Mutating an antibody Fv against a Mesorhizobium DUF982 protein

The starting design was an antibody Fv modelled against a mostly helical surface of a DUF982 domain-containing protein from Mesorhizobium.

Target: MLRVPQSQFLGPEDLAICQRVFDQICADAMLDRDSTDSQALALTVLTFFQRGAVDHDELLAAVLSRLEEFTKPRGEN

Starting design: VH: EVQLVESGGGLVQPGGSLRLSCAASGYTSSFDVIHWVRQAPGKGLEWIGGINISSGKTIFSPKFKGRFTISADTSKNTAYLQMNSLRAEDTAVYYCARGVAGTFFLYWGQGTLVTVSS VL: DIQMTQSPSSLSASVGDRVTITCRASSSSSYSNLHWYQQKPGKAPKLLIYSASILQSGVPSRFSGSRSGTDFTLTISSLQPEDFATYYCQQTDYYTQIYTFGQGTKVEIK

The two are predicted to dock like this:
Amino acid sequence: MLRVPQSQFLGPEDLAICQRVFDQICADAMLDRDSTDSQALALTVLTFFQRGAVDHDELLAAVLSRLEEFTKPRGEN
Amino acid sequence: EVQLVESGGGLVQPGGSLRLSCAASGYTSSFDVIHWVRQAPGKGLEWIGGINISSGKTIFSPKFKGRFTISADTSKNTAYLQMNSLRAEDTAVYYCARGVAGTFFLYWGQGTLVTVSS
Amino acid sequence: DIQMTQSPSSLSASVGDRVTITCRASSSSSYSNLHWYQQKPGKAPKLLIYSASILQSGVPSRFSGSRSGTDFTLTISSLQPEDFATYYCQQTDYYTQIYTFGQGTKVEIK
């Protein structure tokens, strides 16, 4: 209860989970790792990790759900 | 609304060629991957390959590499499946599907039938 | 390459029955990148569950998914008339990026 991790500290194990999720999505979407889209993805992964999705499968699902929201057509309803 | 519409199916003789189109409407994203999936009559689903329309990068099932090619026209938000040297076993309904970041297939077209027969 | 064994190939059930369908992956991957689809005759497949256990928006709560090791399970807690269909699992091989569907399970009315 009193030990909420600070958002500025990520240990090596935490970064490995984030990296694994990032790498999987980049591969599946066939993104260039040097692209602005890959940078936005990296920030999204880190944001959800820092919000508490610290399990690999939970983090992956949260990020994929967010990307689904961004693929909705503009002007729909 | 998100829509995928396949076209270009029809009757073709063995050894012939056919190009299928998958037109996506309503949005674009650099994460969009359009996949081709086929289903022979009474059979299961079989993945062929996919393309990121924005980058033009493709991935193929090893089974189809060489006879089939995938391309895209970014200005029309359309993916293409070029099928060459067609055989009777290529008779199937061909679907296009959109993968969320290329992972799972959320949106599907209605399919287009390709019949390869003498 | 990940190969998947989907079982059973078909089953007969009555409205109200609990139905369980299994996909077993040949790889010991530790990640839940398996997805479930429903297909009715003459229609395109419809996504039910992604990432092993996450219910797609608009899918009834009687559908659920779970994972134990390399075994993935789709459960329909109380079968309804509209659930008679063929169900497919699908997985992506992380290393090769090959997408693989299970052979399907046809759920028929008893």

HC and LC mark the binder's heavy and light chains, each numbered sequentially rather than by an antibody scheme. All structures were predicted, and all outcomes were computed from their interfaces rather than measured.

HC F31 lay against target L31, D37, L41 and L67. HC V33, N52, K57 and I59 surrounded M30 in a target loop, and HC A101 made a backbone hydrogen bond with target A29. Other CDR-H3 residues covered target D28, L64, L67 and E68, while the LC reached target R20, Q24, H56 and D57.

1. The first candidate changed D to Y at HC position 32 in CDR-H1, where the aspartate grazed target T71. Predicted binding was essentially unchanged, and the starting design was kept. The tyrosine rested more fully against T71, but that added contact apparently offered little net benefit.

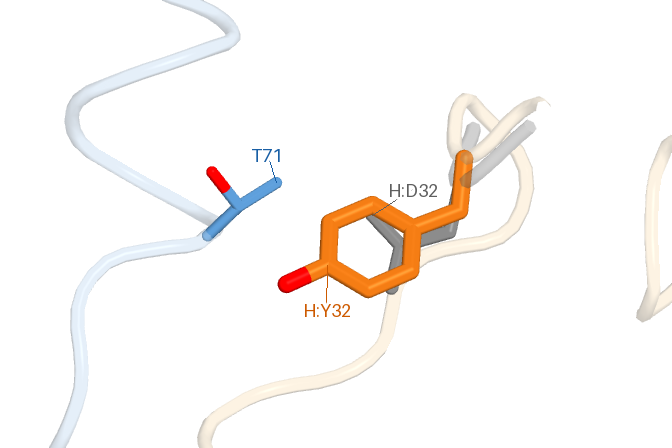
HC D to Y at position 32 beside target T71, with the old side chain gray, the new one orange and the target blue. The close-ups each come from a single predicted structure, whose polar contacts are dashed; only those that persist from model to model count as bonds in the text.

2. Two mutations came together: A to N at HC position 101 in CDR-H3, and Y to L at LC framework position 50. The alanine had bonded to target A29 through its backbone, and the tyrosine had brushed target S65. The pair was computed to be unfavorable and was dropped. No reliable pose emerged, so contacts could not explain the result.

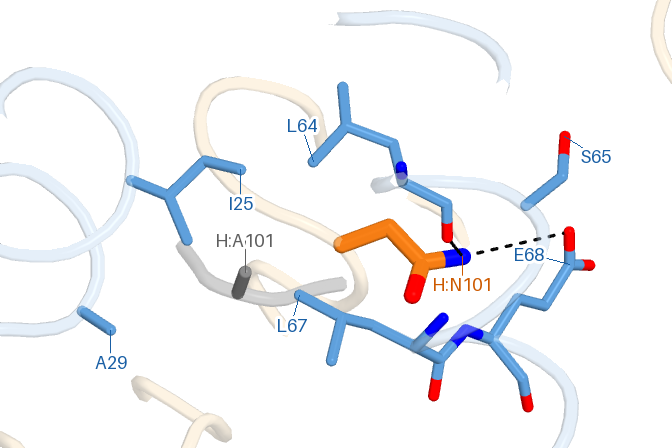
HC A to N at position 101, with target I25, A29, L64, S65, L67 and E68.

3. This candidate combined N to Q at HC position 52 in CDR-H2 with S to V at LC position 32 in CDR-L1. The asparagine had touched target M30 and hydrogen-bonded to the A29 backbone; the serine had bonded to target D57. Predicted binding was stronger, making this the best design so far. Both bonds disappeared, although HC Q52 stayed against M30. LC S53 now hydrogen-bonded to target D57, LC I54 also met it, and LC Y94 reached target D23. This rearrangement may have outweighed the losses, but neither mutation was tested alone.

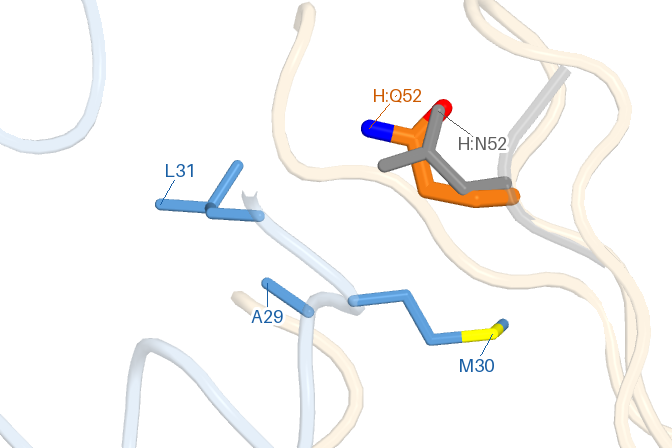
HC N to Q at position 52, with target A29, M30 and L31.

4. In CDR-H3, L to Y at HC position 106 replaced a leucine in light contact with target E68. The mutation was predicted to impair binding and was not kept. The tyrosine engaged E68 no better. Elsewhere, hydrogen bonds formed to target R20 and the T71 backbone, while LC S53 and I54 left target D57. These mixed changes gave no clear cause.

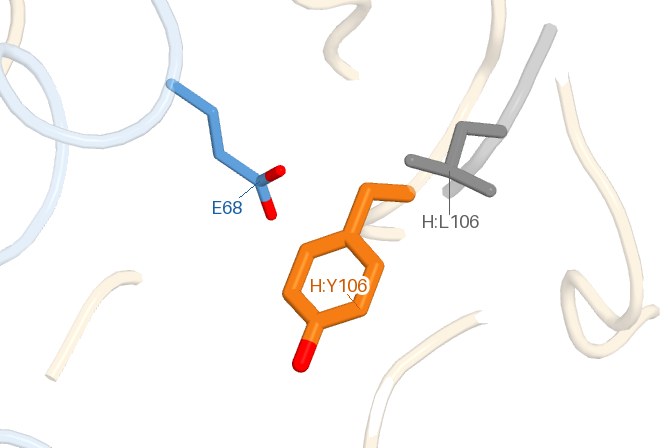
HC L to Y at position 106, beside target E68.

5. The mutation T to D at HC position 28 in CDR-H1 replaced a threonine that skimmed target F70, T71 and K72. Predicted binding was weaker, so threonine stayed. The aspartate retained only a marginal contact with F70 and made no salt bridge with K72. An unpartnered charge at the rim may have been costly.

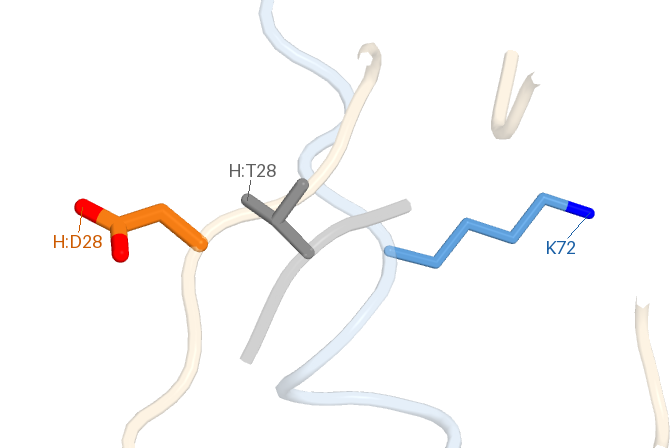
HC T to D at position 28, near target K72.

6. Next came T to F at HC position 103 in CDR-H3, where the threonine rested on target D28. It was predicted to be very harmful and was discarded. The phenylalanine left D28 for target Q24, I25, L60 and L64, and LC S53 and I54 lost target D57. Although the ring found hydrophobic neighbours, its bulk probably disturbed the fit around D28.

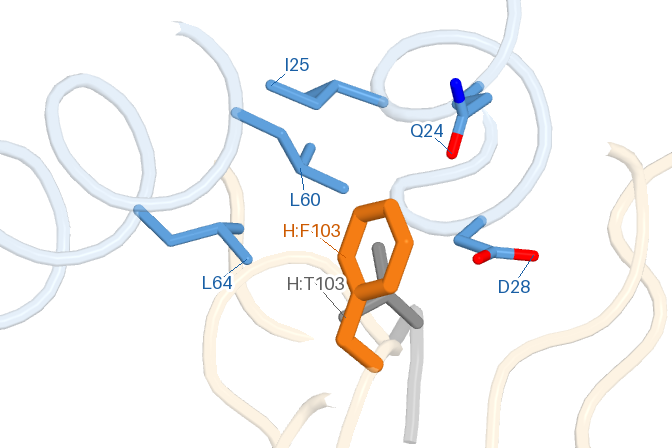
HC T to F at position 103, among target Q24, I25, D28, L60 and L64.

7. This candidate paired I to Q at HC position 59 in CDR-H2 with S to K at LC position 51 in CDR-L2. The isoleucine had pressed against target M30, and the serine had grazed target D57 and L60. Predicted binding was much weaker, and neither was retained. LC K51 gained a salt bridge with D57, but HC Q59 scarcely reached M30, and HC V33 lost it. Uncovering the hydrophobic methionine plausibly cost more than the ion pair returned, though the lysine could also have contributed.

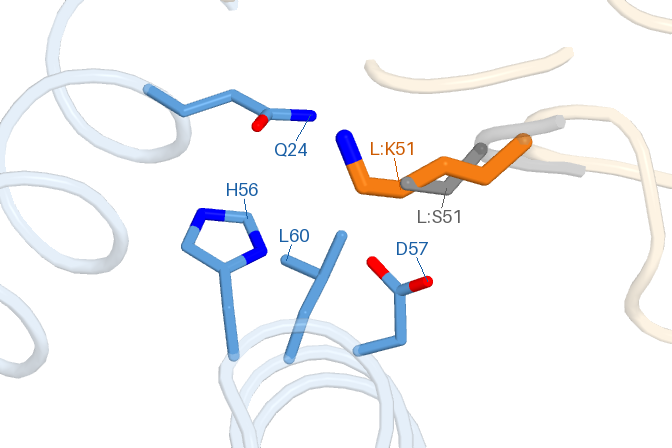
LC S to K at position 51, with target Q24, H56, D57 and L60.

8. In CDR-H2, T to A at HC position 58 shortened a residue at the fringe of target M30. The change was computed to be unfavorable and was set aside. Alanine kept the same faint contact, leaving no direct explanation. The branched threonine may have supported the strand holding HC K57 and I59.

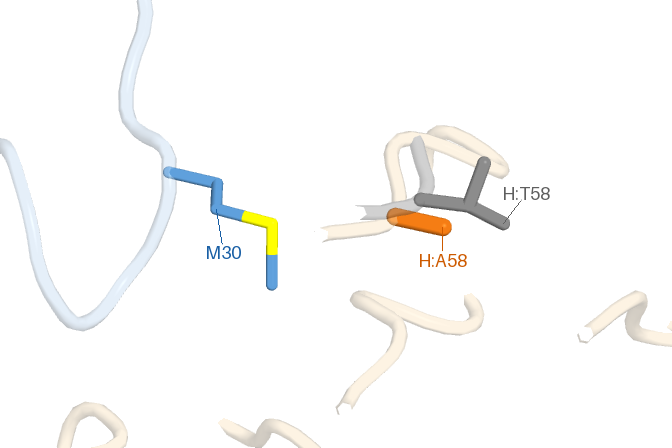
HC T to A at position 58, beside target M30.

9. The mutations were A to V at HC position 101 and S to G at LC position 51. The alanine had held the backbone bond to target A29, and the serine had lightly touched target D57 and L60. Together they were predicted to impair binding severely and were dropped. The pose was uncertain. Crowding by valine or extra flexibility from glycine was possible, but neither was established.

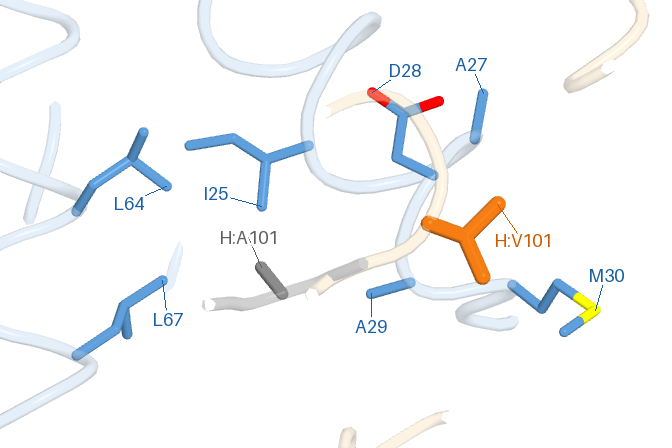
HC A to V at position 101, laid onto the earlier design's pose, with target I25, A27, D28, A29, M30, L64 and L67.

10. Here K to E at HC position 57 accompanied A to M at HC position 101. The lysine had lain along target M30 and formed a salt bridge with target D32, while the alanine bonded to target A29. Predicted binding was far weaker, and both were discarded. No dependable pose was found. Glutamate might have repelled D32, and methionine might have crowded the close backbone pairing.

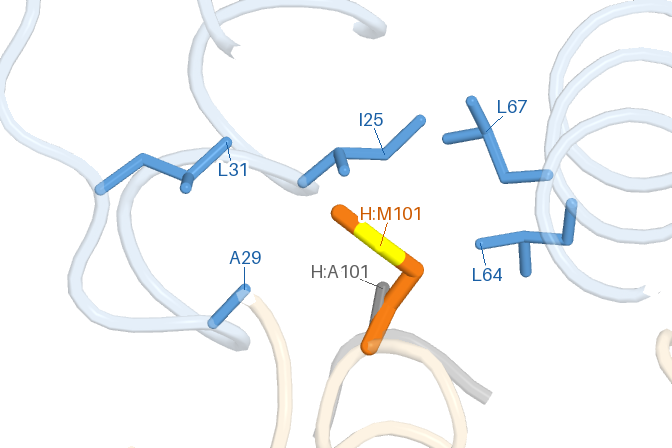
HC A to M at position 101, with target I25, A29, L31, L64 and L67.

11. This candidate carried Y to M at HC position 27 in CDR-H1 and V to F at HC position 100 in CDR-H3. The tyrosine had contacted target F70 and T71, and the valine target L64, L67 and E68. The pair was predicted to be harmless but brought no gain and was not adopted. HC M27 only brushed T71, while HC F100 met target L64, S65 and E68. Either both sites were tolerant or the effects cancelled.

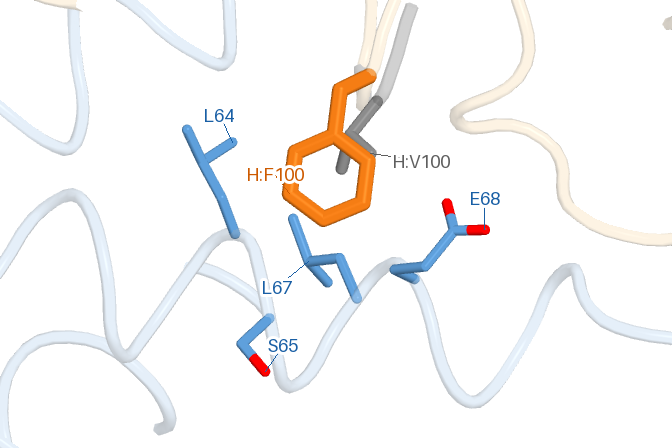
HC V to F at position 100, with target L64, S65, L67 and E68.

12. The CDR-H1 mutation S to Y at HC position 30 joined L to Y at HC position 106. The serine had hydrogen-bonded to target D37, and the leucine had skimmed target E68. The combination was computed to be highly unfavorable and was dropped. It gave no reliable pose. Since the position 106 mutation alone had cost less, replacing the small hydrogen-bonding serine with a bulky ring probably added to the loss.

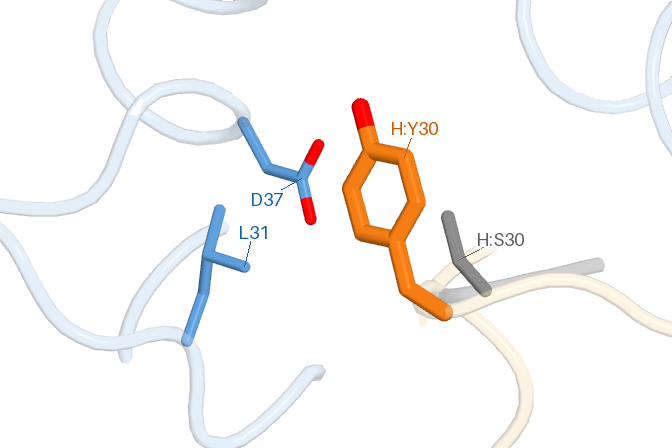
HC S to Y at position 30, with target L31 and D37.

13. Two residues grew larger: V to L at HC position 33 in CDR-H1 and G to R at HC position 102 in CDR-H3. The valine had sat against target A29 and M30, and the glycine had just reached target D28. Predicted binding weakened sharply, so neither was kept. The complex could not be placed with confidence. Space near this stretch of the target may have been too tight for one or both.

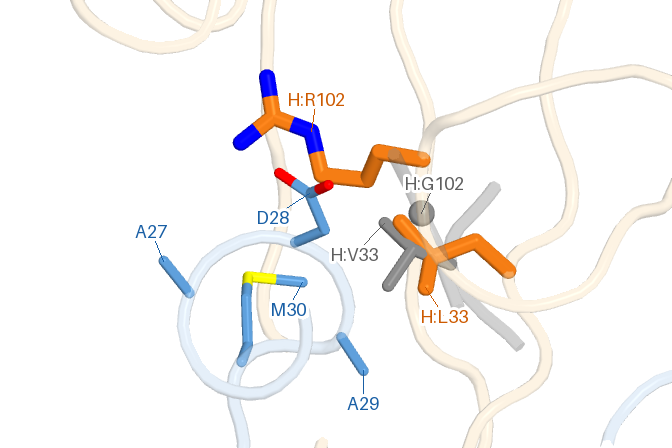
HC V to L at position 33 and G to R at position 102, with target A27, D28, A29 and M30.

14. In CDR-L3, T to N at LC position 92 replaced a residue with no consistent target contact. The mutation was predicted to improve binding and entered the best design so far. LC N92 and HC T103 both gained hydrogen bonds to target D28, and LC Y31 gained one to target R20. The longer amide likely helped satisfy the D28 carboxylate. LC S53 and I54 lost target D57 here too, so that loss alone was a poor explanation for earlier setbacks.

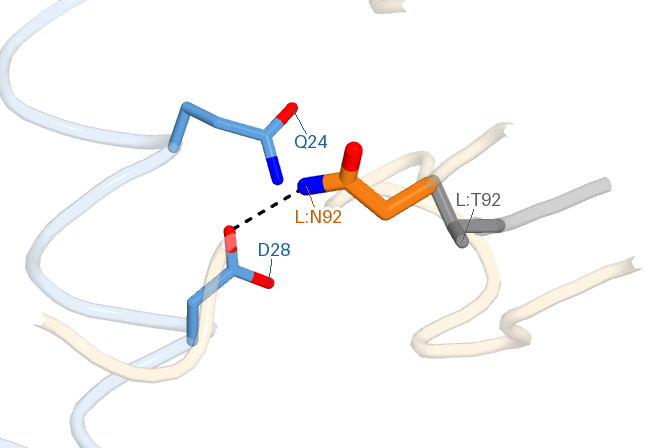
LC T to N at position 92, with target Q24 and D28.

15. This candidate combined K to R at HC position 57 with V to P at HC position 100. The lysine had touched target M30 and paired with target D32; the valine had covered target L64, L67 and E68. The pair was predicted to be helpful, and both were carried forward. HC R57 touched M30 and D32 without the salt bridge and hydrogen-bonded to the M30 backbone. HC P100 kept L64 and E68. The new bond, a stiffer CDR-H3, or both could have accounted for the gain.

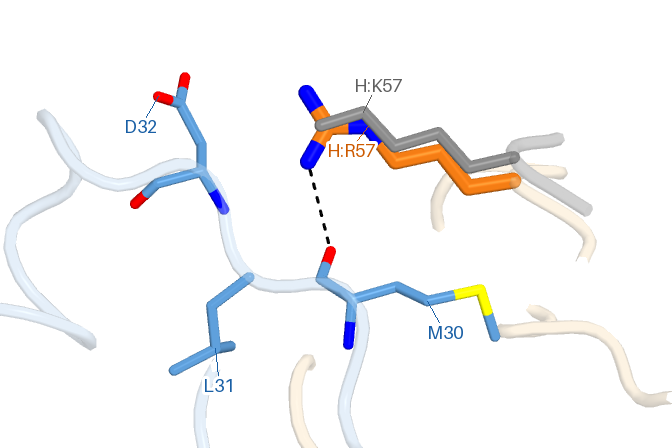
HC K to R at position 57, with target M30, L31 and D32.

16. The mutations were G to A at HC position 50 in CDR-H2 and I to R at LC position 54 in CDR-L2. The glycine had grazed target M30, and the isoleucine had rested on target A61. Predicted binding was stronger, and both were kept. Those contacts persisted, and HC Y107 gained contact with target E68. Alanine may have steadied CDR-H2, or arginine may have suited the acidic surroundings, but the contacts did not settle the cause.

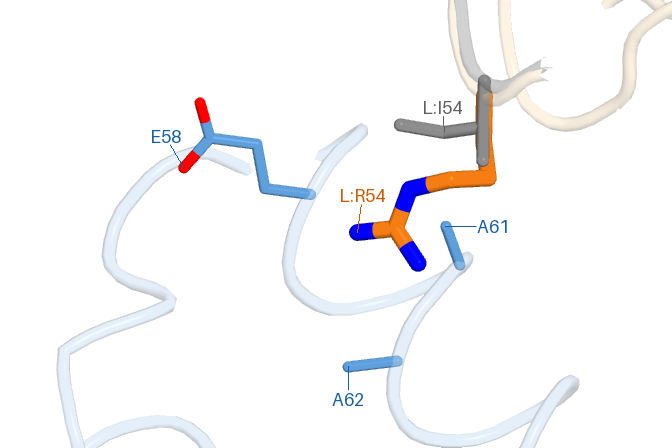
LC I to R at position 54, with target E58, A61 and A62.

Candidate 16 was the best overall, with a confidently modelled interface and much stronger predicted binding than the start. It carried HC A50, Q52, R57 and P100, and LC V32, R54 and N92.

Final design: VH: EVQLVESGGGLVQPGGSLRLSCAASGYTSSFDVIHWVRQAPGKGLEWIGAIQISSGRTIFSPKFKGRFTISADTSKNTAYLQMNSLRAEDTAVYYCARGPAGTFFLYWGQGTLVTVSS VL: DIQMTQSPSSLSASVGDRVTITCRASSSSSYVNLHWYQQKPGKAPKLLIYSASRLQSGVPSRFSGSRSGTDFTLTISSLQPEDFATYYCQQNDYYTQIYTFGQGTKVEIK

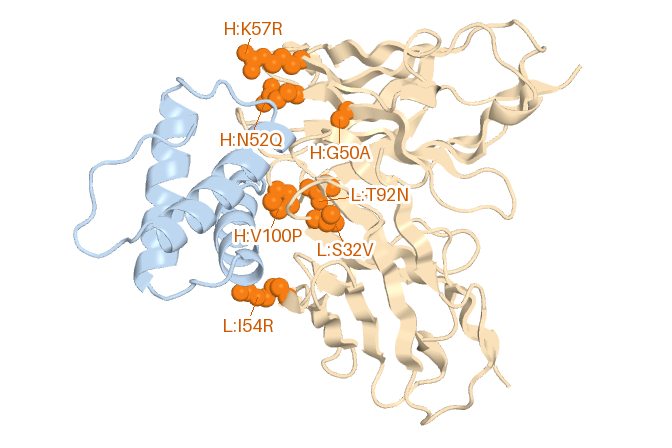
The whole final complex, with the target pale blue, the binder pale orange and side chains that differ from the start as orange spheres.

The predictions favored a close enclosure of target M30 by hydrophobic HC V33 and I59 and the long side chains of HC Q52 and R57. They also favored compact hydrogen-bond donors for target D28 at HC 103 and LC 92, joined in the final model by LC Y99. Nonpolar contacts came from HC F31 on target L31, L41 and L67, and from HC P100 and F104 on target L64. Small HC S30 bonded to target D37, and positive LC R67 paired with target D57. HC F31, HC F104 and LC R67 were never varied, so their roles rested on modelled contacts alone.

The predictions disfavored phenylalanine at HC 103, tyrosine at HC 106, aspartate at HC 28 and alanine at HC 58. Paired mutations also argued, less directly, against bulk at HC 30, 33, 101 and 102, an acid at HC 57 and a polar residue at HC 59. Overall, the models preferred small residues where the backbones approached each other, nonpolar cover for target M30 and well-placed donors for target D28.